The target is a nuclear transport factor 2 family protein from Flavobacterium: MKIIIKFRFPMSNTIPRTHQDVILQAEIELLKALTNNDKELLEKVIHEDIVYTNENGETFIGRNKLQINDMKVMNITFLEILEREINIFNNVAIVNTLEKRDGTFLGIAFKANYRVTRTWKFYGKRWLLIAASTVLI

The starting binder is a nanobody: QVKLEESGGGLVQAGRSLRLSCAASEHLFSRSYMGWFRQAPGKERESVAVIRRVRGLPSYADSVKGRFTISRDNAKKTLYLQMNSLKPEDTAVYYCAALNSSSYEGISWGQGTQVTVSS

Computed backbone of the complex, before any changes:
Amino acid sequence: MKIIIKFRFPMSNTIPRTHQDVILQAEIELLKALTNNDKELLEKVIHEDIVYTNENGETFIGRNKLQINDMKVMNITFLEILEREINIFNNVAIVNTLEKRDGTFLGIAFKANYRVTRTWKFYGKRWLLIAASTVLI
Amino acid sequence: QVKLEESGGGLVQAGRSLRLSCAASEHLFSRSYMGWFRQAPGKERESVAVIRRVRGLPSYADSVKGRFTISRDNAKKTLYLQMNSLKPEDTAVYYCAALNSSSYEGISWGQGTQVTVSS
Repeated sequence: MKIIIKFRFPMSNTIPRTHQDVILQAEIELLKALTNNDKELLEKVIHEDIVYTNENGETFIGRNKLQINDMKVMNITFLEILEREINIFNNVAIVNTLEKRDGTFLGIAFKANYRVTRTWKFYGKRWLLIAASTVLI
Repeated sequence: QVKLEESGGGLVQAGRSLRLSCAASEHLFSRSYMGWFRQAPGKERESVAVIRRVRGLPSYADSVKGRFTISRDNAKKTLYLQMNSLKPEDTAVYYCAALNSSSYEGISWGQGTQVTVSS
């Protein structure tokens, strides 16, 4: 629980905690941008050359190729994180989640659970999402 | 060569059934998703059913759940829509579609087949 006062782990106190908080905030902003269809925020958090693999095993390269760019194709209206694990490797973070997503695909309602792996990389001033893959549960 | 070609439409009395077929070229049939859409006079085109290539998982509009079944025949490269318990509100031009695109404008469409359900 708690408390960590005067706890000297020079490397662990500085790097893991700070990066975990920043990655968690980046994740929260991404998921809000997805459910609010906030294209300006998505462009700030998603790398332009992102590699995304969907639940059918198809890979899209480039932010402008993602199905979430067109609400007639993909509109995520609700997203709940059921499990989250963050693993940080210096300037790279790998996040694995179990997510419940509701929305529409081509106008047809869907509700599904996904296992998602997202890869974030630090670019000097901000972390950007550089890869993601989803598996339908 | 024909890209997507629908058939099986016609005039039918309410309560009866029709089966629509869509013959597809190999490259369109191998896309991640195929589906049926429909457009009634004066209305926007709407999706009816979509089926994933992987595992063949179907999804249906609420208005047709339990009455319509989408399916694929991989050997014939043909998409089907079995329409049971037809209602007058199902009257529309039905379109076959193939997609794995990131945009609605990237969907490949067939020419459409008319279904008219009389009371």

The site spans the target's strand residues Glu58, Phe60, Phe105 and Ile108, along with loops around Asn56, Lys65 and Leu106. The nanobody meets it with all three CDR loops and part of its framework. Numbering runs sequentially along each chain, with no antibody scheme. All structures and binding effects here are computed, not measured. Each design makes changes to the best binder so far, the working design.

We begin in CDR3 with Ile107Met, which appears beneficial to predicted binding. Isoleucine only grazes the target's Leu106, while the longer, more flexible methionine settles against it. The pose also shifts: the binder's Arg53 gains a salt bridge to target Glu58, and its Tyr104 leaves target Asp70 and Lys72. The benefit may therefore extend beyond one hydrophobic contact. This becomes the working design.

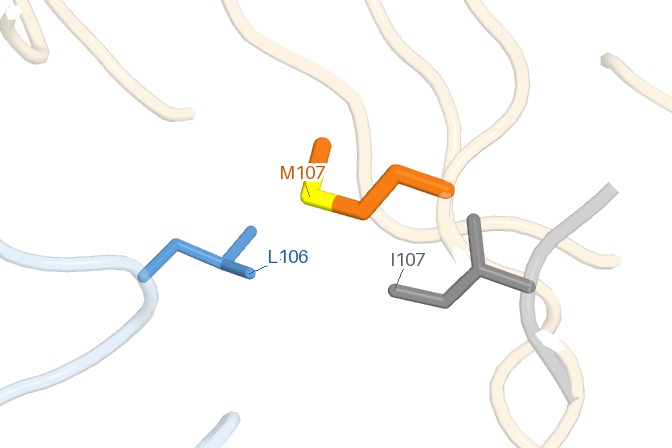
Ile107Met beside target Leu106, with the old side chain gray, the new one orange and target residues blue. Throughout, dashed lines are the polar contacts of just the one model drawn; the text counts only contacts that most of the models share.

With Arg52His and Tyr104Thr, predicted engagement is greatly reduced. Arginine had formed a salt bridge with target Glu55 and a hydrogen bond with Tyr114, while tyrosine bonded to the target backbone at Lys65 and Leu66. The shorter replacements yield no reliable pose, and we cannot tell which is responsible. Both are dropped.

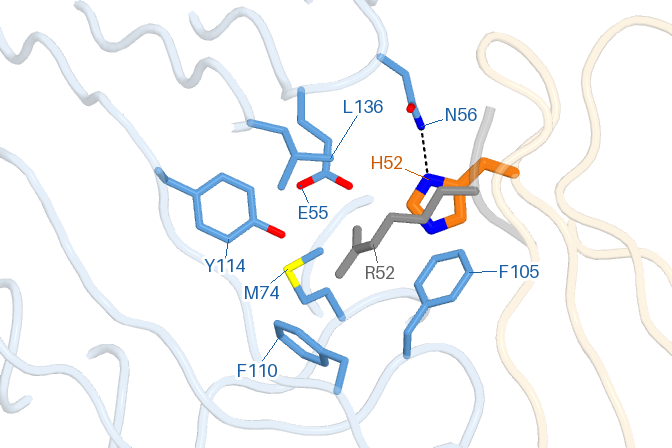
Arg52His near target Glu55, Tyr114 and Leu136.

Leu57Ile with Ser102Tyr is estimated to leave binding about the same. Either side chain at binder position 57 only skims target Leu136. At 102, serine lies against the target's Glu58 and Phe60, but tyrosine keeps only Glu58, so its ring finds no new partner. The working design stands.

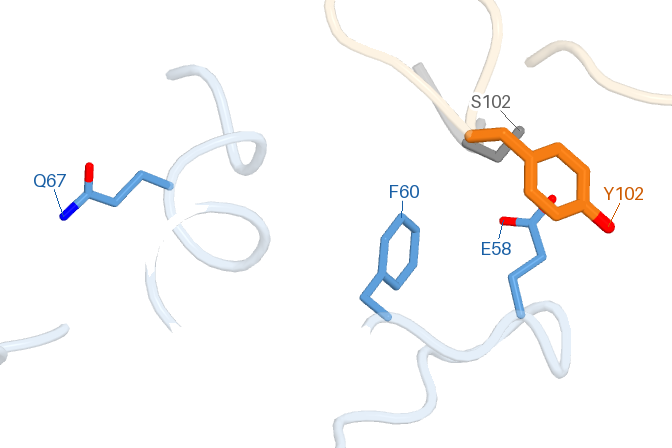
Ser102Tyr with target Glu58, Phe60 and Gln67.

For Leu99Phe, the predicted outlook is strongly negative. Leucine rests on the target's Val73, and with phenylalanine the complex cannot be modelled with confidence. The ring may fit poorly in these particular surroundings, though the contacts don't establish that. Leucine stays.

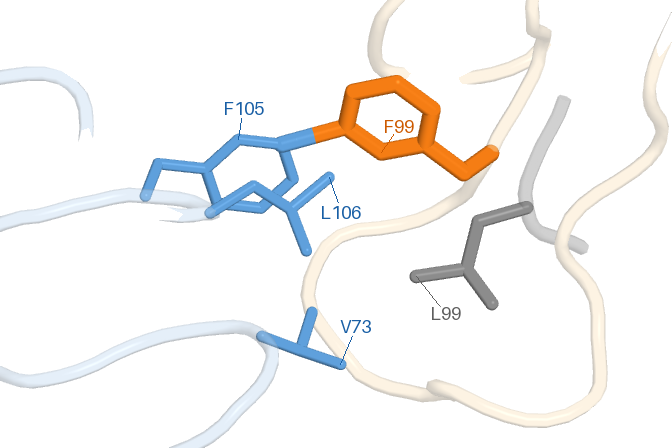
Leu99Phe near target Val73, Phe105 and Leu106.

With Arg52Gln and Asn100Ser introduced, predicted affinity rises. Glutamine gives up the salt bridge to target Glu55 and leans on Asn56 instead, while binder position 100 has no lasting contact before or after. The pose moves, and the binder's Ser32 and Tyr33 take over from its Arg53 as partners for target Glu58. Neutral polar groups seem able to serve this acidic patch. Both changes carry forward.

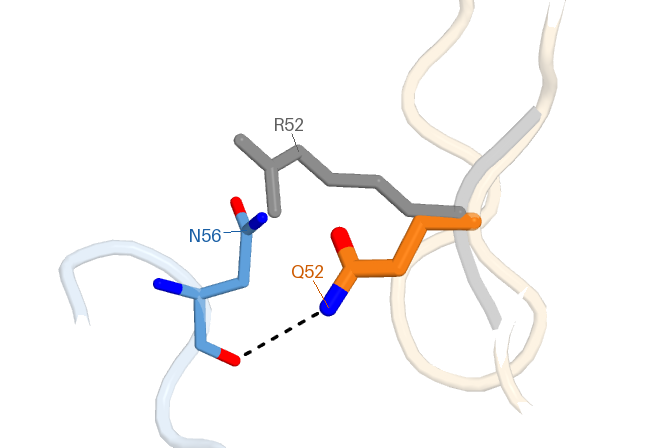
Arg52Gln beside target Asn56, with the old binder laid onto the new pose.

Ser32Ala, Tyr33Val and Ser102Tyr together appear to help modelled binding. The smaller CDR1 residues surrender their hydrogen bonds to target Glu58, though valine still touches Phe105. This time the tyrosine at 102 spreads across the target's Phe60, Lys65, Leu66 and Gln67. Trimming CDR1 may let CDR3 sit differently, but no single change can take the credit. All three join the working design.

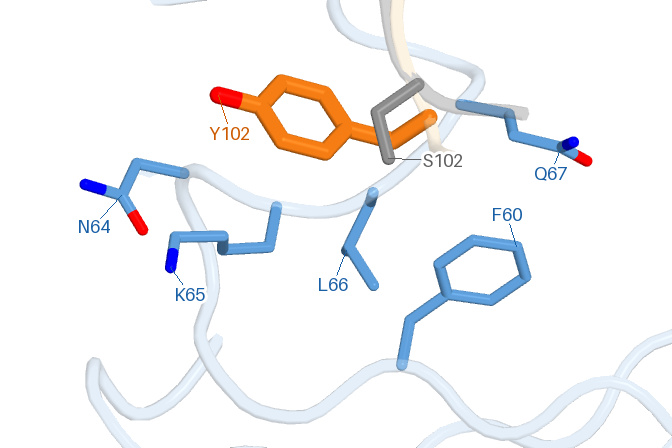
Ser102Tyr among target Phe60, Lys65, Leu66 and Gln67.

Ser101Gly reduces predicted engagement. Serine hardly reaches the target, and glycine adds a backbone hydrogen bond to its Glu58. Elsewhere, however, the binder's Arg53 loses its bond to the backbone of target Asn56, and its Tyr102 slips off Lys65. Those losses may outweigh the gains, and the change is set aside.

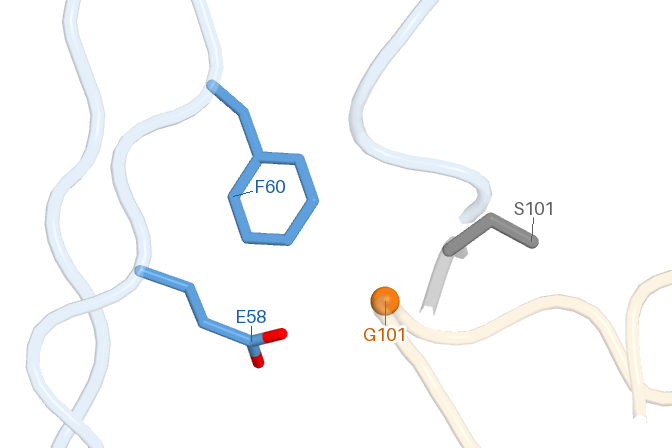
Ser101Gly next to target Glu58 and Phe60.

Combining Leu57Ile, Leu99Phe and Ser101Gly is estimated to boost binding. Binder position 57 stays peripheral. Phenylalanine lies against target Val73 and Leu106, where leucine had touched Phe105 and Leu106, and glycine's backbone now bonds to both Glu58 and Gln67 on the target. The binder's Arg55 also gains a bond to the backbone of target Leu136.

The phenylalanine and glycine each lowered predicted binding when tried alone, the former in an earlier background. Perhaps glycine's flexibility lets the loop accommodate the ring. This trio enters the working design.

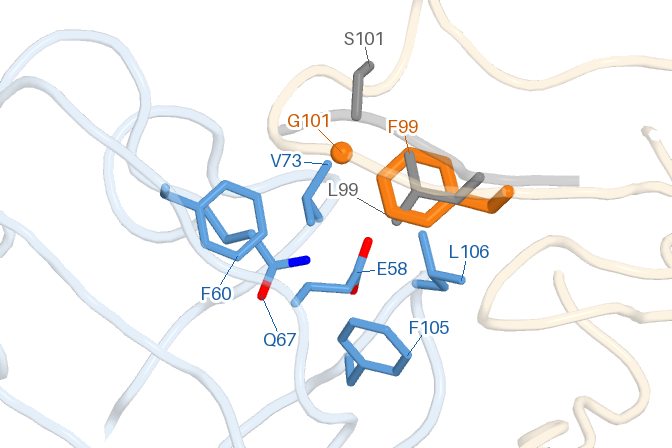
Leu99Phe and Ser101Gly with target Glu58, Gln67, Val73 and Leu106.

The computed outlook for Val54Lys, Ser59Arg and Gly101Ile is very poor, and no dependable pose emerges. The first two put long, positive side chains where the binder had only brushed target Asn56 and Ile108. The third adds a branched side chain where the binder's backbone bonds to target Glu58 and Gln67. Crowding there is plausible but untested on its own. None is kept.

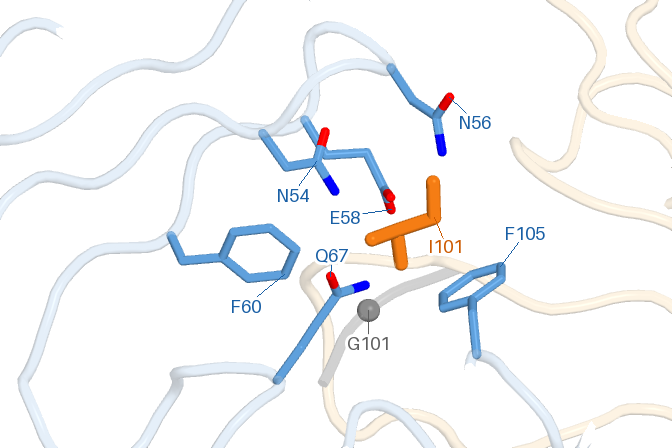
Gly101Ile near target Glu58, Phe60 and Gln67, with the variant laid onto the earlier pose.

With Ser100Thr, Tyr102Phe and Ser103Met, predicted affinity falls steeply. Two serines at the edge of the contact grow larger, and the ring lying over target Phe60 loses its hydroxyl. Without a trustworthy pose, the contacts offer no explanation. The working design is unchanged.

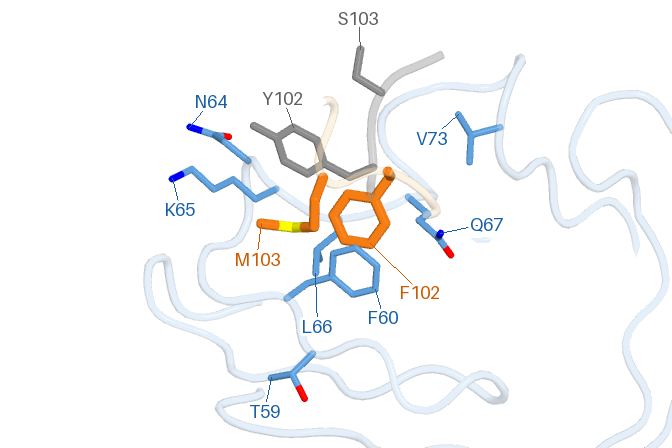
Tyr102Phe and Ser103Met near target Phe60, Lys65 and Val73, with the variant laid onto the earlier pose.

Tyr102Ser appears inconsequential for predicted binding. Serine still touches the target's Phe60 and Gln67, and it hydrogen-bonds to the backbone of Lys65, perhaps making up for the lost ring. An aromatic residue seems optional here, although tyrosine remains in the working design.

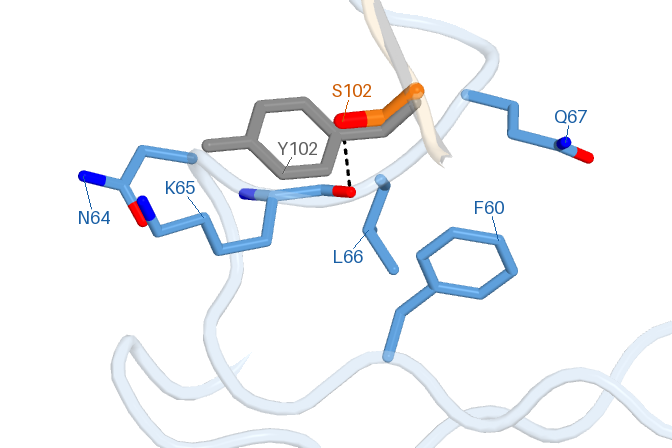
Tyr102Ser among target Phe60, Lys65 and Gln67.

Under Ile57Leu, Gly101Ser and Tyr102Arg, modelled engagement is far lower. Leucine has no stable contact, and serine bonds to target Glu58 but no longer to Gln67. Arginine trades tyrosine's broad footprint for a place beside the target's Lys65, bringing two positive charges together. The binder's Gln52 and Arg55 lose hydrogen bonds too. Repulsion is a likely contributor, and all three changes are discarded.

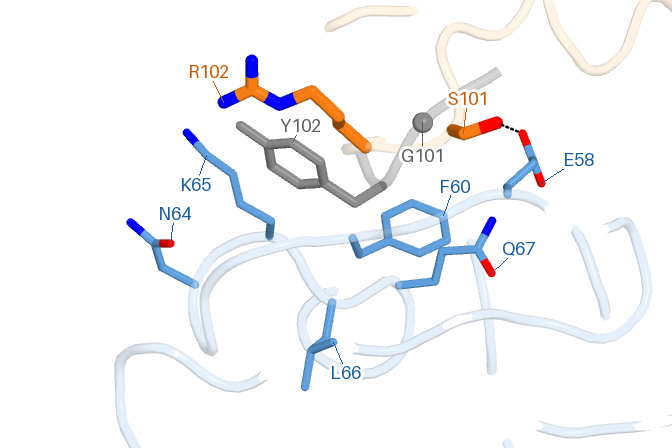
Tyr102Arg and Gly101Ser with target Glu58, Phe60, Lys65 and Gln67.

Arg55Gln, Gly101Ala and Tyr104Ile are estimated to diminish binding greatly. Each replaces an engaged residue: arginine bonded to the backbone of target Leu136, glycine to its Glu58 and Gln67, and tyrosine lay on its Lys72 and Leu106. The variant has no convincing pose, so the cost cannot be divided among them. We keep the working design.

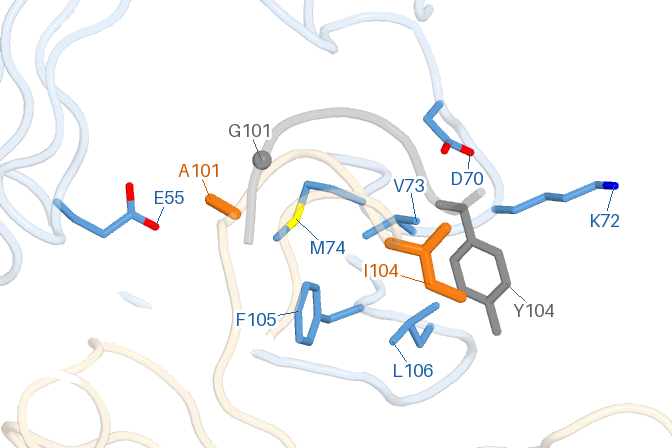
Tyr104Ile and Gly101Ala, with target residues including Asp70, Lys72 and Leu106.

For Ser100Phe, Tyr102His and Ser103Asp, the predicted outlook is negative. Phenylalanine finds no regular partner, and histidine keeps much of tyrosine's footprint but misses target Leu66. Aspartate sits against the target's Asp70, a potentially unfavorable pairing of acids. The binder's Gly101 also loses its bond to target Glu58. These changes are left behind.

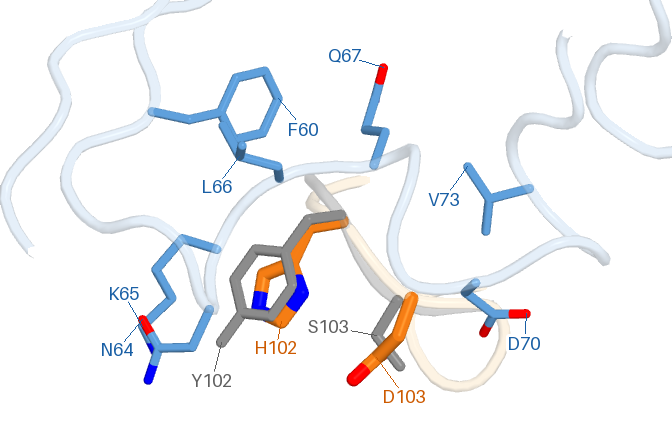
Tyr102His and Ser103Asp near target Phe60, Lys65, Gln67 and Asp70.

With Tyr102Val, Ser103Asn and Tyr104His, predicted affinity drops sharply. Valine touches target Glu58 and Phe60 but leaves the stretch from Lys65 to Gln67, and asparagine makes no consistent contact. Histidine merely grazes target Lys65, giving up tyrosine's backbone bond to Asp70 and its packing against Lys72 and Leu106. CDR3 seems to lose much of its hold, and the changes are not adopted.

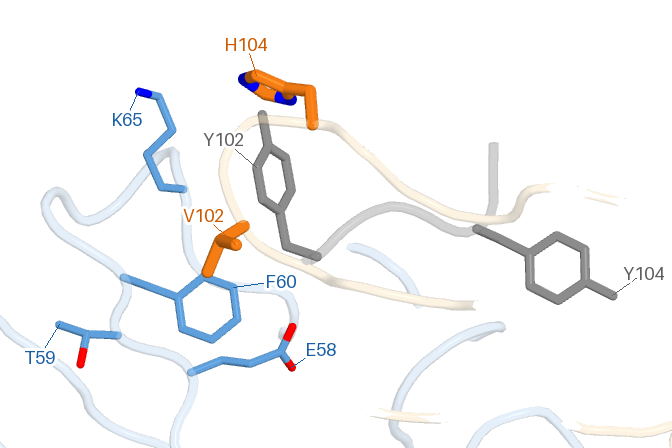
Tyr102Val and Tyr104His near target Glu58, Phe60 and Lys65, with the old binder laid onto the new pose.

The best design overall carries Ser32Ala, Tyr33Val, Arg52Gln, Leu57Ile, Leu99Phe, Asn100Ser, Ser101Gly, Ser102Tyr and Ile107Met. It is predicted to bind far better than the starting nanobody, with a confidently modelled interface.

Its sequence is: QVKLEESGGGLVQAGRSLRLSCAASEHLFSRAVMGWFRQAPGKERESVAVIQRVRGIPSYADSVKGRFTISRDNAKKTLYLQMNSLKPEDTAVYYCAAFSGYSYEGMSWGQGTQVTVSS

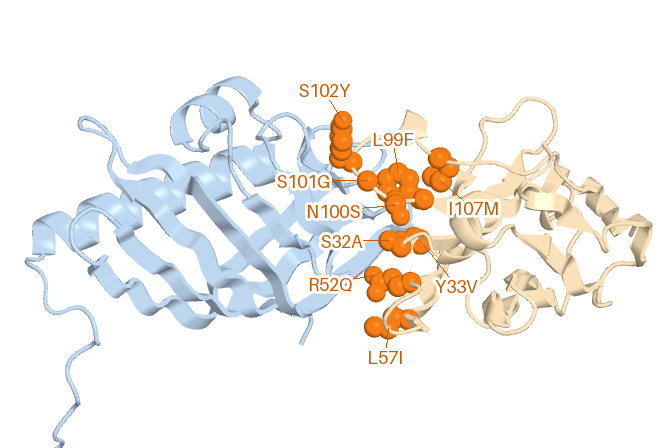
The final complex, with the target pale blue, the binder pale orange and side chains that differ from the start as orange spheres.

For this target, the predictions favor hydrophobic cover around its Leu106, supplied by the binder's Val33, Phe99, Tyr104 and Met107. Beside that patch, binder Ser47 bonds to the target backbone and joins Val50 against target Ile108. The polar surface is served by hydrogen bonds, from binder Gln52 to target Glu55 and Asn56, and from the backbone of binder Gly101 to target Glu58 and Gln67. Binder Arg55 adds a bond to the backbone of target Leu136. Binder position 102 suits either tyrosine's broad packing or serine's hydrogen bond.

The predictions lean against a positive charge beside target Lys65, an acid beside target Asp70, enlarging binder Gly101 once Phe99 is present, and replacing binder Tyr104. Each warning comes from changes made in groups, so all are tentative. Phe99 and Gly101 are favored only in combination, alongside Ile57, so judge a side chain together with the loop around it.